# Reshaping a nanobody against a colicin immunity protein

The target is a colicin immunity domain-containing protein from Natrialbaceae.

Target sequence: MTEQPVLSKYQEMIRGYLEGEISAPEFSLNYLQEFKGETMTMSDNTYDILQDLFRKADAYCEDPELREKTSDGIGEAELRKAAIDASNKLDRRLEEIE

Starting nanobody, numbered sequentially rather than by an antibody scheme: QVQLVESGGGLVQAGGSLRLSCAASGYDFSIYAMGWFRQAPGKEREGVAAMKLFTGRPLYADSVKGRFTISRDKGKNTVYLQMDSLKPEDTATYYCAALALSGRFGTYAHWGQGTQVTVSS

Structure prediction before any mutation:
Amino acid sequence: MTEQPVLSKYQEMIRGYLEGEISAPEFSLNYLQEFKGETMTMSDNTYDILQDLFRKADAYCEDPELREKTSDGIGEAELRKAAIDASNKLDRRLEEIE
Amino acid sequence: QVQLVESGGGLVQAGGSLRLSCAASGYDFSIYAMGWFRQAPGKEREGVAAMKLFTGRPLYADSVKGRFTISRDKGKNTVYLQMDSLKPEDTATYYCAALALSGRFGTYAHWGQGTQVTVSS
């Protein structure tokens, strides 16, 4: 069983966000839609990486007025950090299976 | 363009309840999120509650957690704000806003006209 296609798909989506090709709200929506509808088989490790990022994307609050008043929402800095962390972990997964 | 129609405001005694609704129409887009904001005279506008429409995940200001509930009607682009255990501090004009993904920077791009909520002691 190979998960390289699913790893590559999410790496490309994350890269697009990190390099400024899409905005944080665009990334958040696209990521939530893609992962929630995902049908490709993946390892538990890969699932955990993607699920952690899903939680952060789902908690992302674009609006600073609401974010300041809540303990649950996160801003773009935290989303970006989560995306960088996920990208690094996915890179490691790709190296492990190659 | 997007129109947001708010309803449900009014005058209520402390401890009472109100339900606000916001129906979105006139769109050919994906609404990413809808939210409720409020502004009292002499104060800055503040976010109250929001919902990502795709996941249904609610987000609340700490000051309203446990008292307010945001929800939606999945068959309609309508969100509701159930406000229970109202306090005089909740007195404000309440606005519905929708974030559409029509721009790269994503913001609450569309606003309702506001509905007044007054909580008497």
């Amino acid at each position: 069983m190979t998960e390289q296609p699913v790893l590559s798909k999410y790496q490309e989506m994350i890269r697009g966000y990190l390099e400024g090709e899409i905005s944080a709200p665009e990334f958040s929506l696209n990521y939530l839609q893609e992962f929630k509808g995902e049908t490709m088989t993946m390892s538990d490790n890969t699932y955990d990486i993607l699920q952690d990022l899903f939680r952060k994307a789902d908690a992302y609050c674009e609006d600073p007025e609401l974010r300041e008043k809540t303990s649950d929402g996160i801003g773009e800095a935290e989303l970006r950090k989560a995306a960088i962390d996920a990208s690094n972990k996915l890179d490691r997964r790709l190296e492990e299976i190659e | 363009q997007v129109q947001l129609v708010e309803s449900g405001g009014g005058l209520v005694q402390a401890g009472g309840s109100l339900r606000l609704s916001c129906a979105a129409s006139g769109y050919d887009f994906s609404i990413y999120a809808m939210g409720w904001f409020r502004q009292a005279p002499g104060k800055e506008r503040e976010g109250v509650a929001a919902m990502k429409l795709f996941t249904g995940r609610p987000l609340y200001a700490d000051s309203v957690k446990g008292r307010f509930t945001i929800s939606r009607d999945k068959g309609k682009n309508t969100v509701y704000l159930q406000m229970d255990s109202l306090k005089p501090e909740d007195t404000a004009t309440y606005y519905c806003a929708a974030l559409a993904l029509s721009g790269r920077f994503g913001t609450y791009a569309h606003w309702g006209q506001g509905t007044q909520v007054t909580v008497s002691s």

Every structure and outcome here is computed, and none comes from a binding measurement.

## Step 1: Y32H and T55Y

The binder's Y32, in CDR1, hydrogen-bonds to target S28 and touches L29. Its T55, in CDR2, touches target L32 and hydrogen-bonds to D58. What happens with histidine at 32 and tyrosine at 55?

Result: The pair is expected to reduce affinity, so the starting nanobody remains the working design. No reliable binding pose emerges. Lost hydrogen bonds or crowding by tyrosine could be responsible.

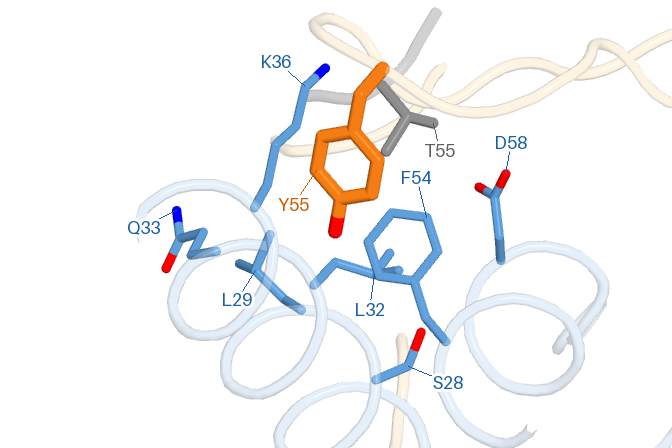
T55Y overlaid on the earlier pose, with the old side chain gray, the new one orange, and target residues including L32 and D58 blue. In every panel, a dashed line is a polar contact in that particular model; a bond that most other predictions lack is treated as absent in the text.

## Step 2: R57Y

In CDR2, R57 lies against target D58 and A59, forming a salt bridge with D58 and a hydrogen bond to its backbone. How does tyrosine compare?

Result: It comes out behind in the prediction and is dropped. The complex is uncertain, but in this setting arginine's attraction to D58 probably helps.

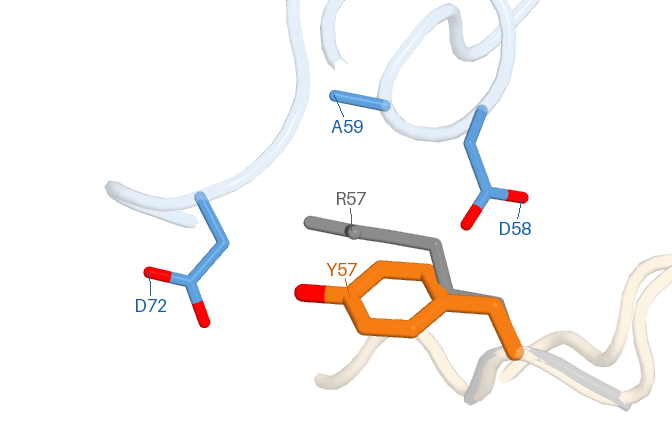
R57Y overlaid on the earlier pose, near target D58, A59 and D72.

## Step 3: K52G, F105L, G106E and Y108D

CDR2's K52 hydrogen-bonds to the backbone of target A57, D58 and Y60. In CDR3, F105 grazes target S23, while G106 and Y108 make no lasting contact. What do these four swaps do?

Result: The variant is a poorer predicted binder and is set aside. It cannot be placed reliably. Losing lysine's hydrogen bonds is a plausible cause, as is adding acids near an acidic target.

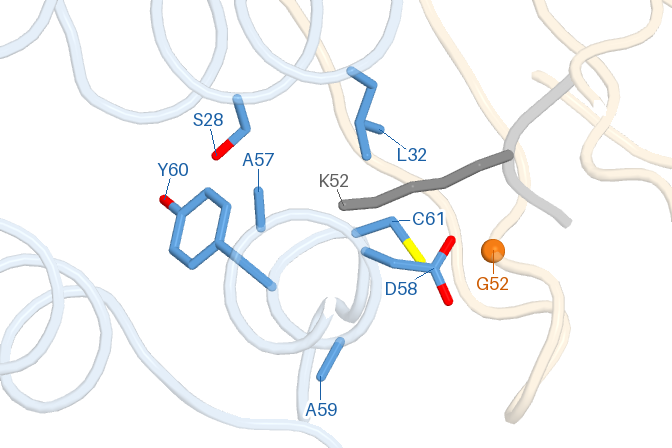
K52G beside target A57, D58 and Y60.

## Step 4: R57I and L101D

Binder R57 pairs with target D58, and CDR3's L101 rests on target P25 and L29. How do isoleucine and aspartate fare in their places?

Result: Together they are predicted to diminish binding, and neither is kept. The pose is unresolved. Isoleucine cannot form the salt bridge, though either swap could be to blame.

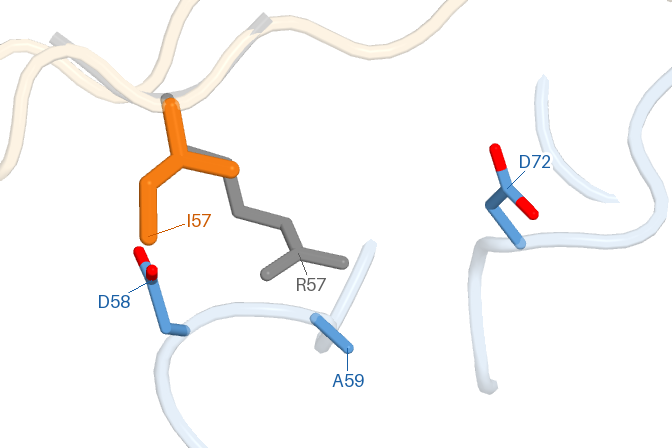
R57I overlaid on the earlier pose, beside target D58, A59 and D72.

## Step 5: Y108F

Binder Y108 has no steady partner on the target. Does removing its hydroxyl matter?

Result: Predicted binding is about the same, and the working design keeps tyrosine. Phenylalanine touches target D63, but a nonpolar ring probably gains little from an acidic neighbour.

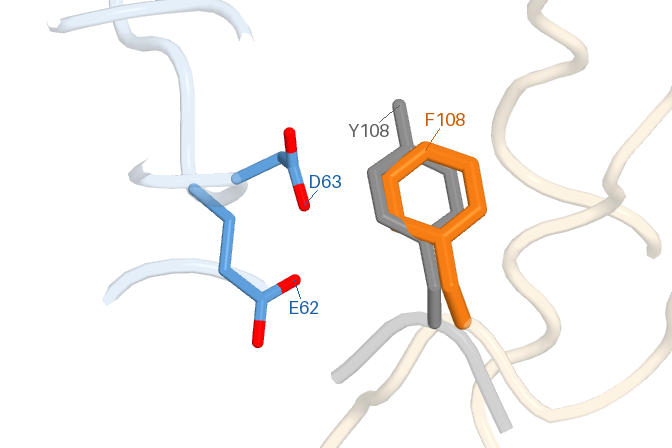
Y108F near target E62 and D63.

## Step 6: F54L

The binder's F54, in CDR2, sits against L32, Q33 and K36 on a target helix. What does leucine do here?

Result: The swap is expected to enhance affinity and enters the working design. Leucine touches the same residues, while binder L101 loses contact with target L29. The smaller, branched side chain may fit the helix surface more comfortably.

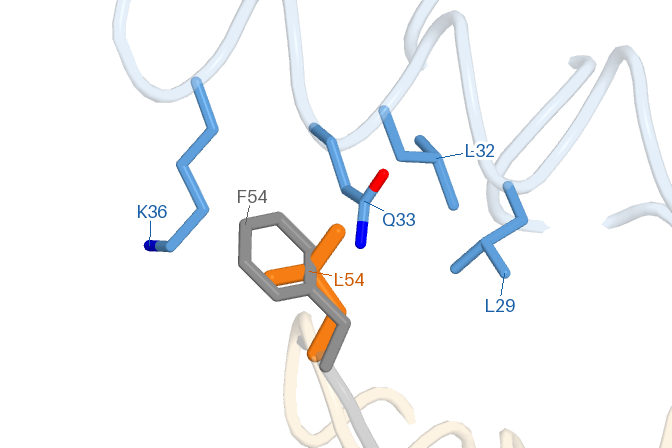
F54L with target L29, L32, Q33 and K36.

## Step 7: L101N

Binder L101 now rests on target P25 and E26. What follows from swapping it for polar asparagine?

Result: This is a better predicted binder and becomes the working design. N101 has no steady contact, but binder F105 now meets target E26 and L29, and binder Y108 meets target D63. Binder Y32 loses a hydrogen bond to target E62, and R57 loses its salt bridge. The benefit may come from CDR3 settling differently.

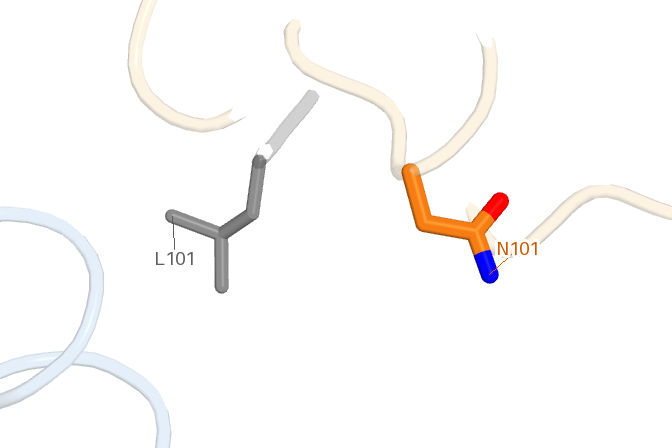
L101N, with the old binder overlaid on the new pose.

## Step 8: R57Y

Binder R57 still touches target D58 and A59, and now hydrogen-bonds to the backbone of D72. How does tyrosine fare in this background?

Result: It comes out far behind in the prediction, so arginine stays. No dependable pose is found. With the salt bridge already absent, arginine's reach or overall charge may be what matters in this design.

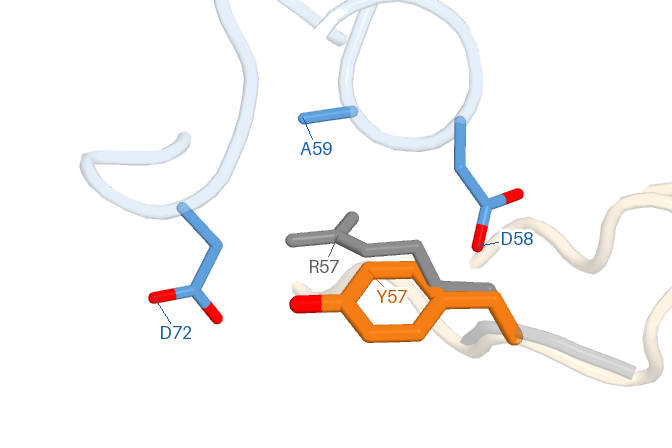
R57Y superimposed on the earlier pose, with target D58, A59 and D72.

## Step 9: L54F

Binder L54 contacts target L32, Q33 and K36. What happens if phenylalanine returns, now that N101 is present?

Result: The reversal is expected to reduce affinity, and leucine stays. Phenylalanine keeps those contacts and even adds a backbone hydrogen bond to target K36. The contacts do not explain the loss, although it agrees with step 6.

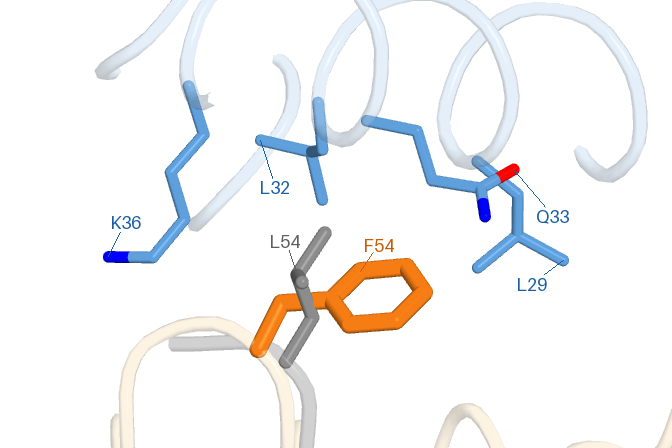
L54F beside target L29, L32, Q33 and K36.

## Step 10: Y32M, K52N, L54D and F105N

Binder Y32 touches target L29, and binder F105 touches target E26 and L29. In CDR2, K52 bonds to the target backbone at A57 and Y60, while L54 lies on target L32, Q33 and K36. What comes of replacing all four?

Result: The set is predicted to diminish binding sharply and is discarded. No clear pose emerges. Stripping hydrophobic surface from the helix contact and shortening the lysine could both contribute.

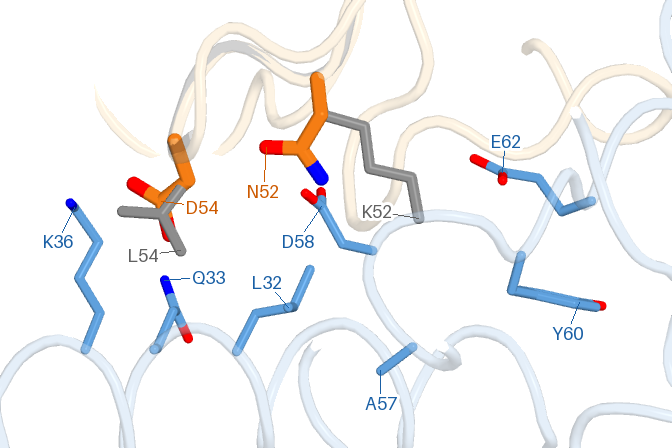
K52N and L54D overlaid on the earlier pose, near target L32, K36, A57, D58 and Y60.

## Step 11: R57I, L59Y, F105L and G106P

In CDR2, R57 contacts target D58, A59 and D72, and L59 nestles among target C61, L66 and D72. In CDR3, F105 meets target E26 and L29, while G106 skims target P25 and E62. How does this combination perform?

Result: It is a far poorer predicted binder, leaving the working design unchanged. Its placement is uncertain. Tyrosine might crowd the leucine's site and proline might strain CDR3, but no swap is isolated.

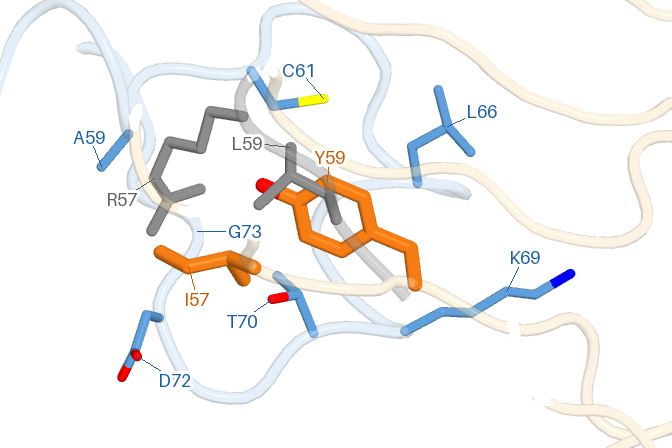
L59Y and R57I with target A59, C61, L66 and D72.

## Step 12: L54D and R57I

Binder L54 covers target L32, Q33 and K36, while binder R57 reaches target D58, A59 and D72. What if only these two change, to aspartate and isoleucine?

Result: The pair is expected to reduce affinity greatly and is not kept. Without a trustworthy pose the cause is unclear, but aspartate probably suits target L32 poorly, and isoleucine cannot donate arginine's hydrogen bond.

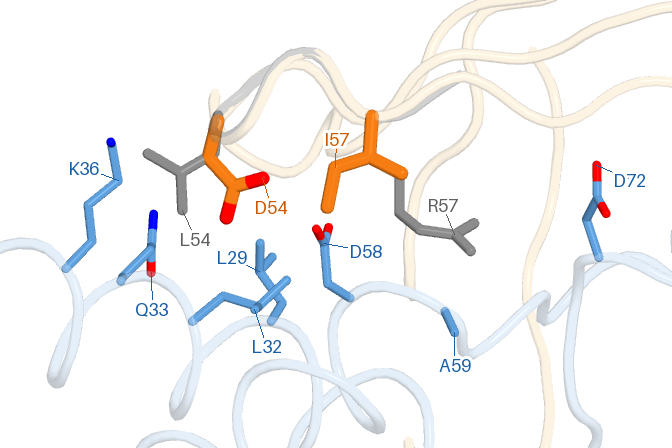
L54D and R57I overlaid on the earlier pose, near target L32, K36, D58 and D72.

## Step 13: Y108P

Binder Y108 now leans on target D63. What does proline do at this CDR3 position?

Result: The prediction puts it far behind, and tyrosine remains. P108 makes no steady contact, binder F105 leaves target L29, and binder K52 trades packing against target D58 for a hydrogen bond to its backbone. Binder Y32 and R57 regain the bonds lost in step 7. Proline's rigid backbone may distort the loop enough to outweigh those gains.

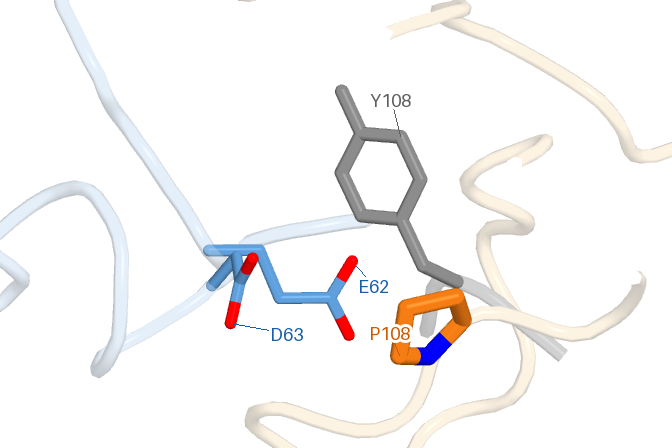
Y108P near target E62 and D63.

## Step 14: F105Y

Binder F105 lies against target E26 and L29. What is the effect of adding a hydroxyl?

Result: Predicted affinity is essentially unchanged, so phenylalanine stays. Tyrosine only brushes target S23 and P25, suggesting that the ring's earlier contacts contribute little.

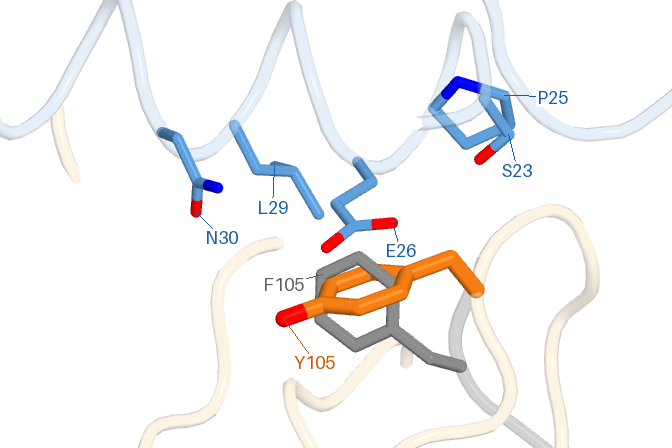
F105Y with target S23, P25, E26 and L29.

## Step 15: L99Y and A109K

In CDR3, L99 touches target E62, and A109 has no lasting contact. How do tyrosine at 99 and lysine at 109 fare?

Result: They are predicted to boost binding, and both join the working design. Y99 packs against and hydrogen-bonds to target D63, while K109 forms salt bridges with target D63 and E65. Binder K52 gains a bond to target D58's backbone, and binder N101 reaches target L29, while F105 and Y108 lose their packing. A hydroxyl and a positive charge plausibly complement this acidic patch, though their shares cannot be separated.

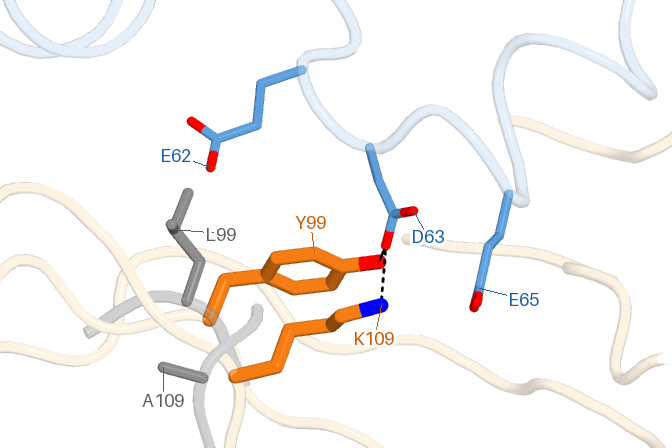
L99Y and A109K beside target E62, D63 and E65.

## Step 16: L54K

Binder L54 still sits on target L32, Q33 and K36. What happens with lysine there?

Result: This much poorer predicted binder is dropped. It has no reliable pose. Lysine may be repelled by target K36, and a charge of either sign probably sits badly against target L32.

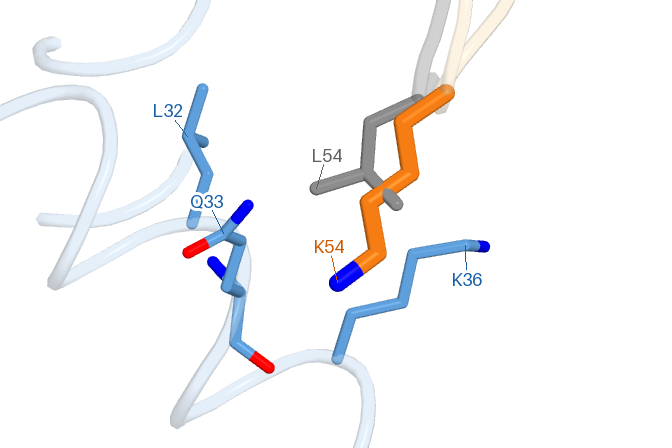
L54K overlaid on the earlier pose, beside target L32, Q33 and K36.

## Step 17: A33E, R57Y, P58T and Y108E

Binder R57 rests on target D58 and A59. A33 in CDR1, P58 in CDR2 and Y108 in CDR3 lack steady target contacts. What do these swaps do together?

Result: The variant comes out ahead in the prediction and becomes the working design. Y57 keeps arginine's packing, T58 and E108 make no steady contact, and E33 approaches the like-charged target E62. Binder K52 gains contact with target L32 but loses its bond to A57, and binder D62 sits near another acid, target D72.

These contacts do not explain the gain, and no single swap can claim it. Tyrosine may be tolerated now, unlike in steps 2 and 8, because R57 has already lost its polar bonds or because T58 loosens the neighbouring backbone.

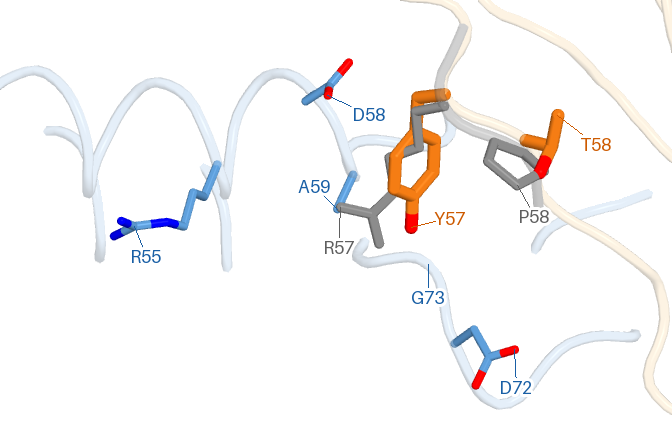
R57Y and P58T near target R55, D58, A59, D72 and G73.

## What this target wants from a binder

The best design overall comes from step 17 and is a far better predicted binder than the start, with a confidently modelled interface. It carries A33E, F54L, R57Y, P58T, L99Y, L101N, Y108E and A109K.

Final sequence: QVQLVESGGGLVQAGGSLRLSCAASGYDFSIYEMGWFRQAPGKEREGVAAMKLLTGYTLYADSVKGRFTISRDKGKNTVYLQMDSLKPEDTATYYCAAYANSGRFGTEKHWGQGTQVTVSS

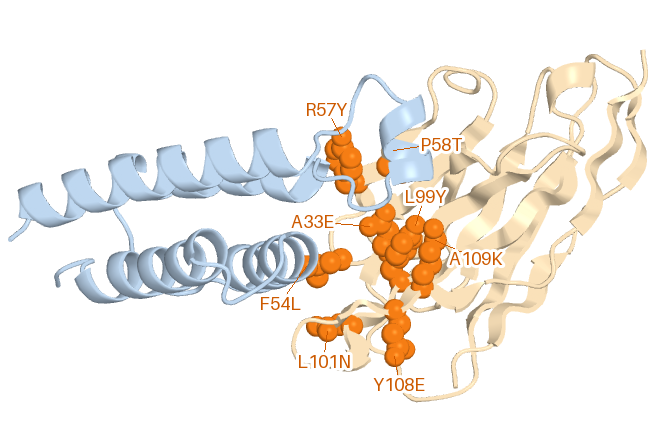
The final complex, with the target pale blue, the binder pale orange and side chains that differ from the start as orange spheres.

In CDR2, the predictions favor a compact hydrophobic residue at 54, against target L32, Q33 and K36. They retain K52 for bonds to the target backbone, T55 for a hydrogen bond to target D58, and L59 against target C61 and L66, although none of these three is tested alone. Position 57 accepts arginine or tyrosine depending on context.

In CDR3, they favor asparagine over leucine at 101, and the pairing of Y99 and K109 facing the acidic patch around target D63. Y32 in CDR1 bonds to neighbouring target E62. The unchanged framework adds salt bridges from R45, E46 and K65 to target E65, K69 and D72, respectively.

The predictions argue against charge or a phenyl ring at binder position 54, proline at 108, and replacing R57 while it still makes polar bonds to the target.